Antibody variants against gas vesicle protein F

The target was gas vesicle protein F (gvpF) from Haloferax mediterranei.

Target sequence: MSDNLYTYGVIEQEDIELEIDGVAGAERVYTVDYRTLSAVVSDIDTTDPERTDEDVQVHNTVLQHVLEYDGGRTVVPMSFGMAFKNGRTLKGVMRGARRALRSALNDIEGTVELGVKIITSSEGGVSHDAIRADIGDRLSELSINETENDLFSDRLVVNKSYLVARDRRDDFDAAIDTIEEEYGDELTVQYTGPWAPYNFVDIHIGADQQRGR

Starting antibody Fv, numbered sequentially along each chain: VH: EVQLVESGGGLVKPGGSLRLSCAASGFTFSKYAMHWVRQTPEKRLEWVATISSAGSYTYFPDSVKGRFTISRDNAKNSLYLQMNSLRAEDTAVYYCARHTYYDFWKMHRAFDVWGQGTTVTVSS VL: DIVMTQTPLSLSVTPGQPASISCKSSQRLDYSYNEQYLNWYLQKPGQSPQLLIYYFSKRASGVPDRFSGSGSGTDFTLKISRVEAEDVGVYYCMQATHKPYTFGGGTKVEIK

Modelled complex:
């Protein structure tokens, strides 16, 4: 029997219980409250879970489900591997990080992260610069913030993550559809999400306290 | 059979310029992003420059940005590093390196083939 | 810039014995959906570096299975289950999660 809790992220205080797949074979995801906050957790048999590609994907899938479940909410995602001995230890970490967690929830309130990768059918050239500028301007105006990832191939003209307000998501979706229609077979678009905004929060509290134990 | 061979190293005074070349063979050069990495006399490794597969995108650390230019000629299977305004701290063995293969939807960020290096010495 | 700290700075290992090298980053490396771009290179005496491990735990082509990588967040480890004479050289970790890409200071491994 184990009291260990694996933590996926933090939300505004809310009682949630879901029968979905969790990290390390967990079959239940639920919340542990601390004042106005709730940690999204699963039961786990260790405080040092193995990092595998499969469980990283499960971690991200749990966060995506919580992000969208029952009308959706703001989710501050945690890095993989944040597991605590019991609920008391978890609440102690949340207490120590309460201001940072509150600030993060406020900063991303009502937002999701959307990923966009766009490949051209041709190698580089003048048209690639014009395509990049056109698409960049259109998507940036519909987002709150963006980050750019590396471009190692000249055919990859967009590789960005966007922070988008939920009430602008339909406009963003429509912009992607319009871009695909306008460019036709000249572009291939990969449009992913919604995700909890990993690229737009920087939370060190759980990792530091777990490492400092 | 995959091979990268650097050339163009030598002794140069501070403020001077030097152009390094890297000849690639045994693979389809135009499909790979390429890098320059240097190793200081203290044996520290430092990333210096990156260029995309056809050359439209380049990246540099702040320590060399504005002084160094990376380019490639895919018809000649050649990679270049133009180094201007050289400083004593640029003294190093310079390696060209190939970005590991990836498809557009899975990104790897490793250097899987390295050349043998060419030595640059910046000294008065 | 992200500082990569390797320990120990050097190892003398009896042939056939295990070795373990630590690499610690000044910031987390699990950027964007928990992806960790942490690599390991070996520079044998008189040679250029060669790739051993990429994506924190995946062995490069041709690398023997006595080499393994692990780690999460800021703490990474390279293990050699049985050190052989050909494993002598300097081992470097490199992070490519954040620009500029940065290397550790190296760990020299030698046979006792």
């Amino acid at each position: 029997m184990s009291d260990n809790l694996y933590t996926y992220g933090v939300i505004e205080q809310e009682d949630i219980e879901l029968e979905i797949d969790g990290v390390a074979g967990a079959e239940r995801v639920y919340t542990v409250d601390y004042r106005t906050l709730s940690a999204v957790v699963s039961d786990i048999d260790t405080t040092d879970p193995e990092r595998t590609d499969e469980d990283v994907q499960v971690h991200n899938t749990v966060l995506q489900h919580v992000l969208e479940y029952d009308g959706g909410r703001t989710v501050v995602p945690m890095s993989f591997g944040m597991a605590f001995k019991n609920g008391r230890t978890l609440k102690g970490v949340m207490r120590g990080a309460r201001r940072a967690l509150r600030s993060a929830l406020n900063d991303i309130e009502g937002t999701v992260e959307l990923g966009v990768k766009i490949i051209t059918s041709s190698e580089g050239g003048v048209s690639h610069d014009a395509i990049r500028a056109d698409i960049g301007d259109r998507l940036s105006e519909l987002s709150i913030n963006e980050t750019e990832n590396d471009l190692f191939s000249d055919r990859l003209v967009v590789n960005k993550s966007y922070l988008v307000a939920r009430d602008r998501r339909d406009d963003f979706d429509a912009a992607i559809d319009t871009i695909e229609e306008e460019y036709g077979d000249e572009l291939t678009v990969q449009y992913t999400g919604p995700w909890a905004p990993y690229n737009f929060v920087d939370i060190h509290i759980g990792a530091d306290q777990q490492r400092g134990r | 059979e995959v091979q990268l061979v650097e050339s163009g190293g030598g002794l140069v005074k501070p403020g001077g310029s030097l152009r390094l070349s890297c000849a690639a063979s045994g693979f389809t050069f135009s499909k790979y992003a390429m890098h320059w990495v240097r190793q200081t006399p203290e044996k520290r490794l430092e990333w210096v420059a990156t260029i995309s597969s056809a050359g439209s995108y380049t990246y540099f650390p702040d320590s060399v940005k504005g002084r160094f230019t990376i380019s490639r000629d895919n018809a000649k299977n050649s990679l270049y590093l133009q180094m201007n305004s050289l400083r004593a701290e640029d003294t190093a063995v310079y390696y060209c390196a190939r970005h590991t293969y990836y498809d557009f939807w899975k990104m790897h960020r490793a250097f899987d083939v390295w050349g043998q290096g060419t030595t640059v010495t910046v000294s008065s | 810039d992200i500082v990569m700290t390797q320990t120990p700075l050097s190892l003398s290992v009896t042939p056939g014995q295990p070795a373990s090298i630590s690499c610690k980053s000044s910031q987390r490396l699990d950027y964007s959906y928990n992806e960790q771009y942490l690599n390991w290179y070996l520079q044998k005496p008189g040679q250029s570096p060669q790739l051993l491990i990429y994506y924190f735990s995946k062995r490069a082509s041709g690398v023997p299975d006595r080499f393994s990588g692990s780690g999460s967040g800021t703490d990474f480890t390279l293990k050699i289950s049985r050190v052989e004479a050909e494993d002598v050289g300097v081992y470097y970790c490199m992070q490519a999660t954040h620009k500029p890409y940065t290397f550790g200071g190296g760990t020299k491994v030698e046979i006792k």

Every structure and binding effect described here was computed rather than measured.

Given heavy-chain Y57L, the first mutant was expected to fall far short of the starting design in binding the target. The tyrosine, in CDR-H2, had rested against target L151, whereas the leucine mutant could not be placed on the target with confidence. Leucine is hydrophobic but has neither a ring nor a hydroxyl, so hydrophobicity alone was probably not enough here. The starting design remained the current lead.

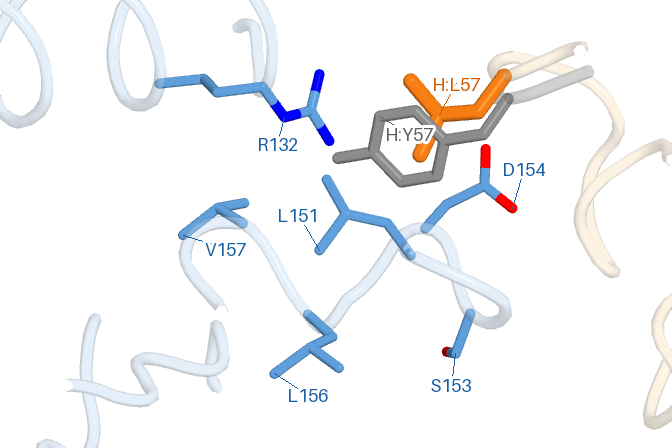
Heavy-chain Y57L is shown near target R132, L151 and D154, with the old side chain gray, the new one orange and target residues blue. Dashes in these pictures mark polar contacts in a single prediction; a bond that most other predictions lack is treated as absent in the text.

The model suggested that light-chain K99R, in CDR-L3, left affinity higher than before. Lysine had formed a salt bridge with target D150; arginine kept the bridge and also packed against that aspartate. Its broad, flat guanidinium group may have fitted the carboxylate better while carrying the same charge. Elsewhere, heavy-chain Y102 came into contact with target S153. This mutant became the current lead.

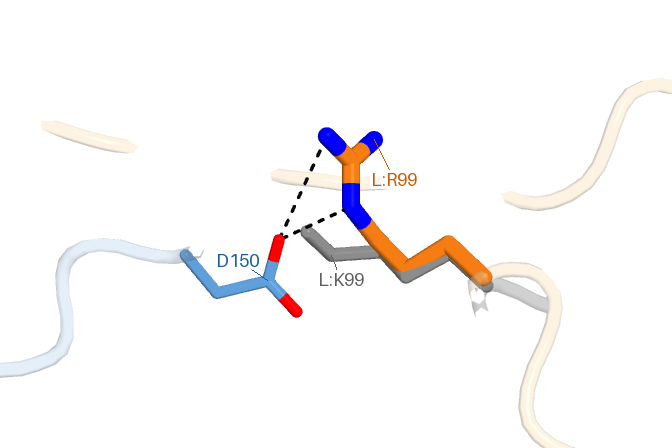
Light-chain K99R is shown beside target D150.

The heavy-chain H35F mutant was predicted to bind worse than the current lead. This CDR-H1 histidine had only grazed target F152, and phenylalanine packed against it. Other contacts appeared too, including a hydrogen bond from heavy-chain R109 to target N149. These gains did not explain the decline, a reminder that added contacts need not improve a design. H35 was kept.

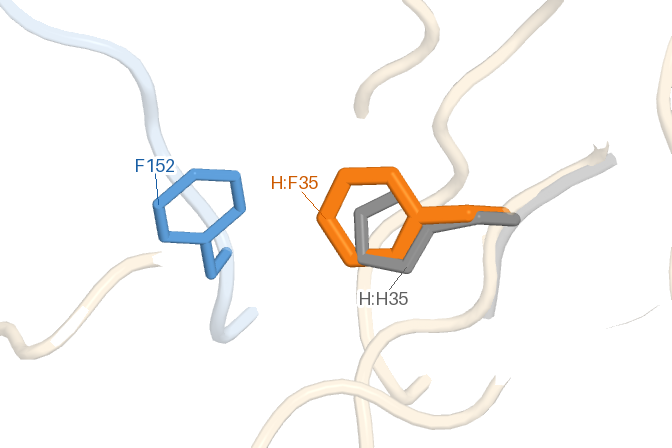
Heavy-chain H35F is shown beside target F152.

With heavy-chain A54N, in CDR-H2, the antibody was modelled as binding far less avidly. Alanine had touched target D154 and hydrogen-bonded to it through its backbone. Asparagine preserved the touch but lost the bond, and heavy-chain S52, S53 and G55 each lost a hydrogen bond to D154 as well, although S53 gained one to its backbone. The edit seemed to disturb a loop that cradled the aspartate, and it was dropped.

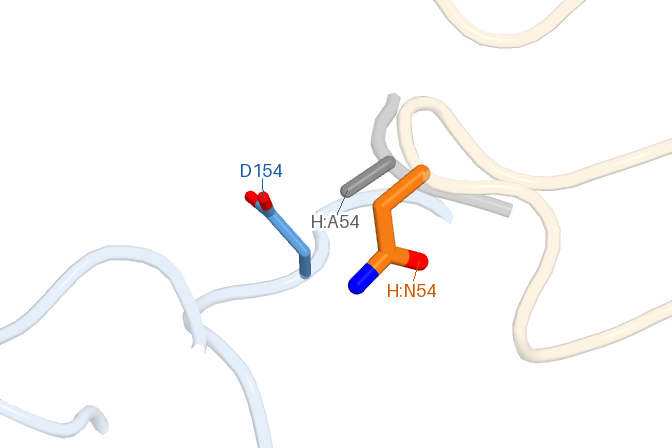
Heavy-chain A54N is shown beside target D154.

Once heavy-chain A54Y was introduced, the computed interaction strengthened. Tyrosine retained both of alanine's contacts with target D154, including the backbone hydrogen bond, and reached further to lie against target G124 and G125. Two light-chain hydrogen bonds, to target N60 and F80, were lost. Comparison with asparagine suggested that a larger side chain could help here, provided the loop kept its hold on D154. A54Y joined light-chain K99R in the current lead.

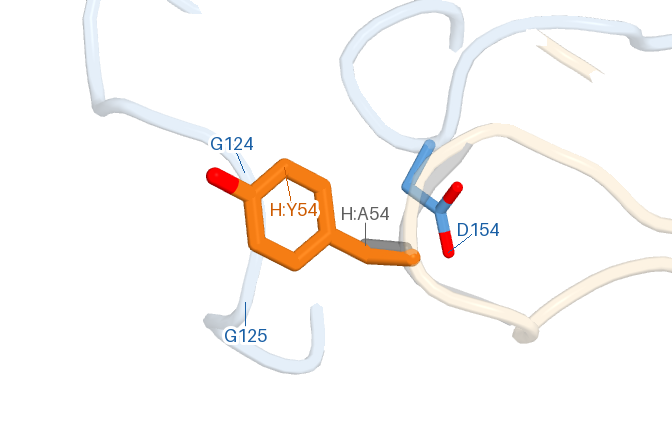
Heavy-chain A54Y is shown with target G124, G125 and D154.

Heavy-chain M107Q, in CDR-H3, was predicted to render the antibody about as potent a binder as the current lead. Methionine had packed against target L156, while glutamine only brushed target D150, F152, L156 and N159. Heavy-chain Y54 left the two target glycines and heavy-chain Y57 lost a hydrogen bond to target R132, but light-chain R28 gained bonds to target F80 and H204. Gains and losses may have cancelled, and the edit was not kept.

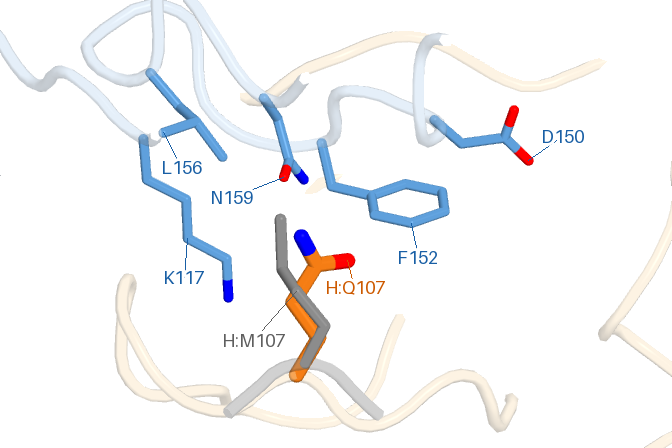
Heavy-chain M107Q is shown among target D150, F152, L156 and N159.

Given heavy-chain Y57Q, the mutant was expected to bind far more weakly than the current lead. By this stage the tyrosine lay against target R132, L151, S153 and D154, and hydrogen-bonded to R132 and the backbone of L156. Glutamine gave no reliable model of the complex. A polar replacement thus fared as poorly as the aliphatic one, suggesting that the site needed tyrosine's ring, perhaps together with its hydroxyl. Y57 stayed.

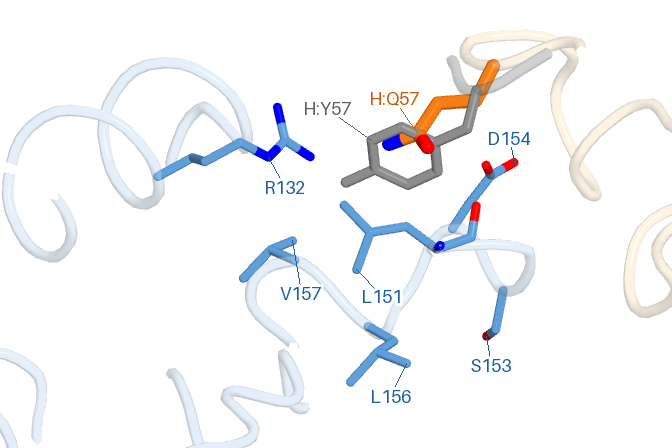
Heavy-chain Y57Q is shown with target R132, L151, S153, D154 and L156.

The model suggested that heavy-chain M107D left affinity roughly where it was. Aspartate sat against target F152 instead of L156, which heavy-chain Y102 now contacted. Heavy-chain F104 gained a backbone hydrogen bond to target K117, and heavy-chain Y54 traded the target glycines for E123. The bond between heavy-chain Y57 and target R132 disappeared again. A negative charge appeared to be tolerated, but the current lead was unchanged.

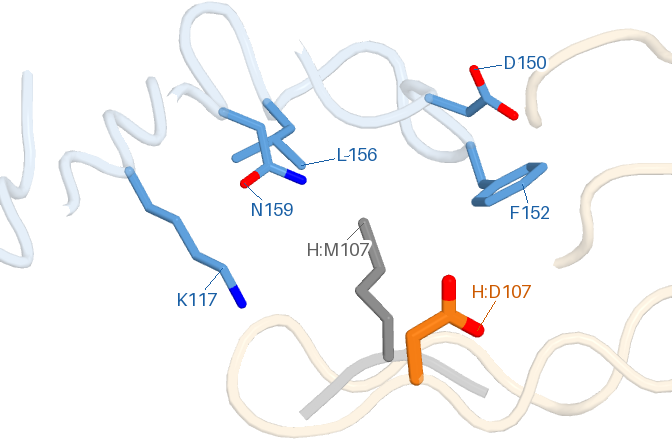
Heavy-chain M107D is shown near target K117, F152 and L156.

The heavy-chain M107E mutant was predicted to bind better. Glutamate gave up methionine's packing with target L156 and made only glancing contact with F152 and N159. Heavy-chain Y54, Y102 and F104 gained the same contacts as in the aspartate mutant, so those alone could not explain the improvement. Unlike glutamine and aspartate, however, glutamate spared the hydrogen bond between heavy-chain Y57 and target R132, which may have contributed. M107E was carried forward in the current lead.

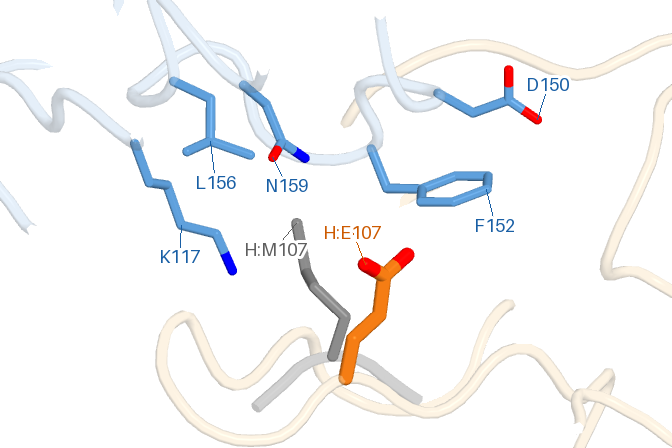
Heavy-chain M107E is shown near target K117, F152, L156 and N159.

With heavy-chain F104I, also in CDR-H3, the antibody was expected to bind less avidly. Like phenylalanine, isoleucine contacted target I119, S153, R155 and L156 and made a backbone hydrogen bond to K117. The smaller, branched side chain may have covered this patch less fully than a flat ring. Further away, light-chain D30 lost its salt bridge with target R51. F104 was retained.

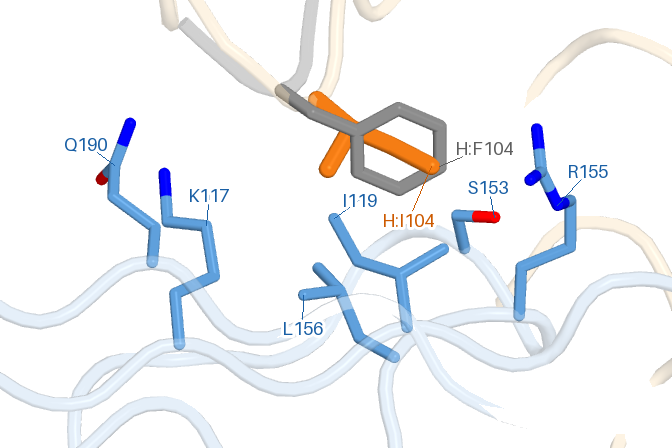
Heavy-chain F104I is shown with target K117, I119, S153, R155 and L156.

Once light-chain F56M was introduced in CDR-L2, the predicted interaction persisted at about the same strength. Methionine lay against target R51 as phenylalanine had, so a flexible nonpolar chain could apparently stand in for the ring. Light-chain R28 picked up contacts with target M78, I203 and H204, while the salt bridge from light-chain D30 to target R51 was lost. The edit was set aside.

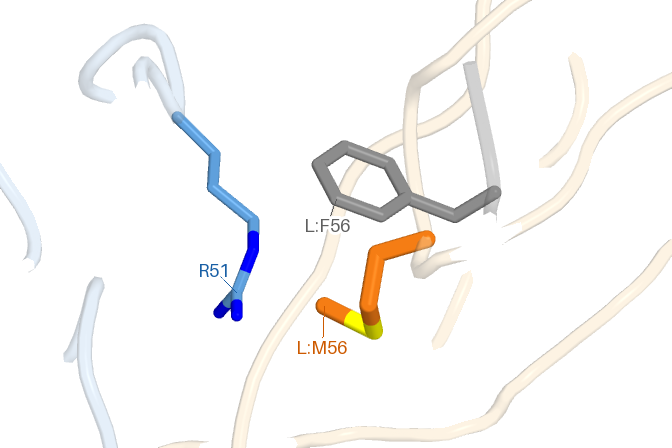
Light-chain F56M is shown beside target R51.

Light-chain F56W was computed to make the antibody a more potent binder than the current lead. Tryptophan also packed against target R51, and its larger, electron-rich ring may have offered the arginine a better surface than phenylalanine or methionine did. Little else moved: light-chain N34 gained a hydrogen bond to the backbone of target F80 as light-chain S72 lost one. This mutant became the current lead.

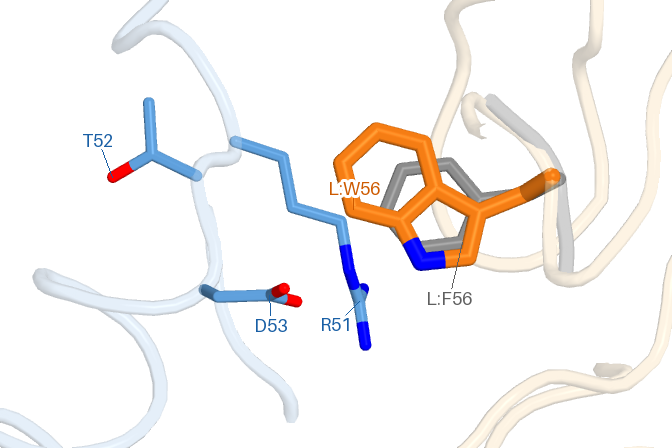
Light-chain F56W is shown with target R51, T52 and D53.

Given light-chain W56E, the mutant was expected to roughly equal the current lead in binding. Glutamate stayed in contact with target R51 and added a salt bridge to it. Charge pairing plausibly made up for the missing ring, since an arginine can be engaged by either an aromatic face or a carboxylate, though contacts also shifted elsewhere. Tryptophan was kept.

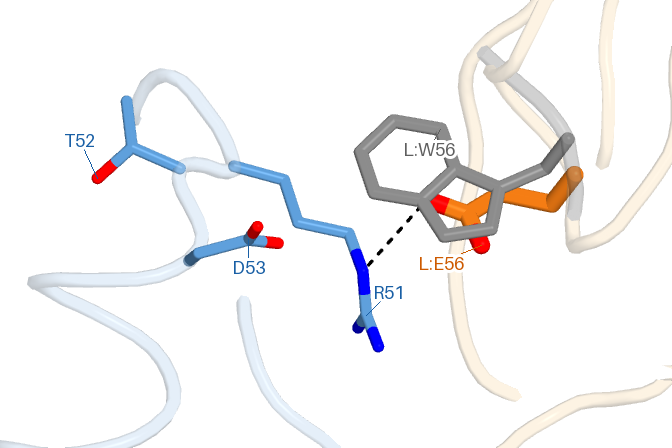
Light-chain W56E is shown with target R51, T52 and D53.

The model suggested that light-chain Y33I, in CDR-L1, left affinity about where it was. Tyrosine had leaned on target E113 and W195; isoleucine kept W195 and exchanged E113 for N60 and Y198. The backbone hydrogen bond to target N60 survived. This position seemed to accept a hydrophobic side chain with or without a ring, and the current lead stood.

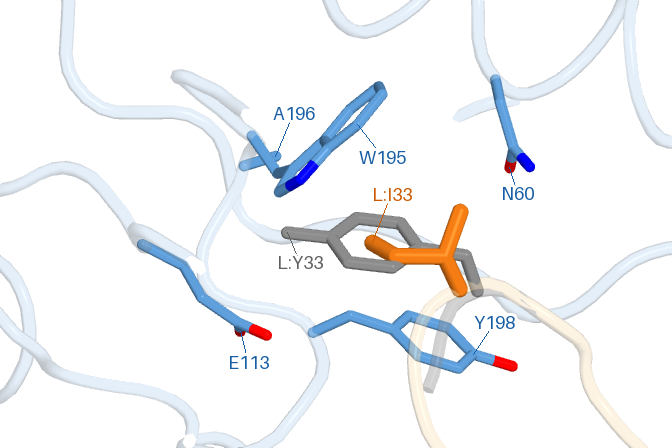
Light-chain Y33I is shown among target N60, E113, W195 and Y198.

The best design overall combined heavy-chain A54Y and M107E with light-chain K99R and F56W. It was predicted to bind far better than the starting design, through a confidently modelled interface.

Final sequence: VH: EVQLVESGGGLVKPGGSLRLSCAASGFTFSKYAMHWVRQTPEKRLEWVATISSYGSYTYFPDSVKGRFTISRDNAKNSLYLQMNSLRAEDTAVYYCARHTYYDFWKEHRAFDVWGQGTTVTVSS VL: DIVMTQTPLSLSVTPGQPASISCKSSQRLDYSYNEQYLNWYLQKPGQSPQLLIYYWSKRASGVPDRFSGSGSGTDFTLKISRVEAEDVGVYYCMQATHRPYTFGGGTKVEIK

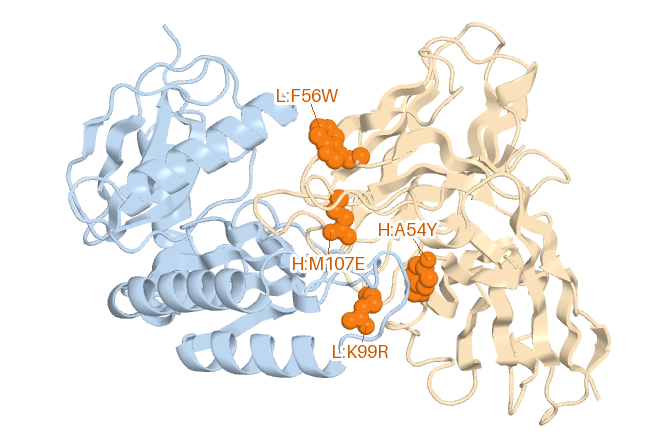
The whole final complex is shown with the target pale blue, the antibody pale orange and side chains that differ from the start as orange spheres.

Taken together, the predictions favored a binder that gripped the target loop from D150 to L156. On the heavy chain, this meant tyrosine at 57, phenylalanine at 104, and tyrosine at 54 within an intact hydrogen-bonding cradle, S52 to S56, around target D154. Heavy-chain A33, T50, H99 and Y102 surrounded target F152, and glutamate did best at heavy-chain 107 despite little direct contact. On the light chain, the predictions favored arginine at 99 against target D150. A second anchor formed around target R51, held by light-chain D30, N34, Q36 and S72, with tryptophan or glutamate preferred at 56. Light-chain 33 accepted tyrosine or isoleucine.

The edits that the predictions counselled against all lay in the heavy chain: above all, leucine or glutamine at 57 and asparagine at 54, and less severely, isoleucine at 104 and phenylalanine at 35.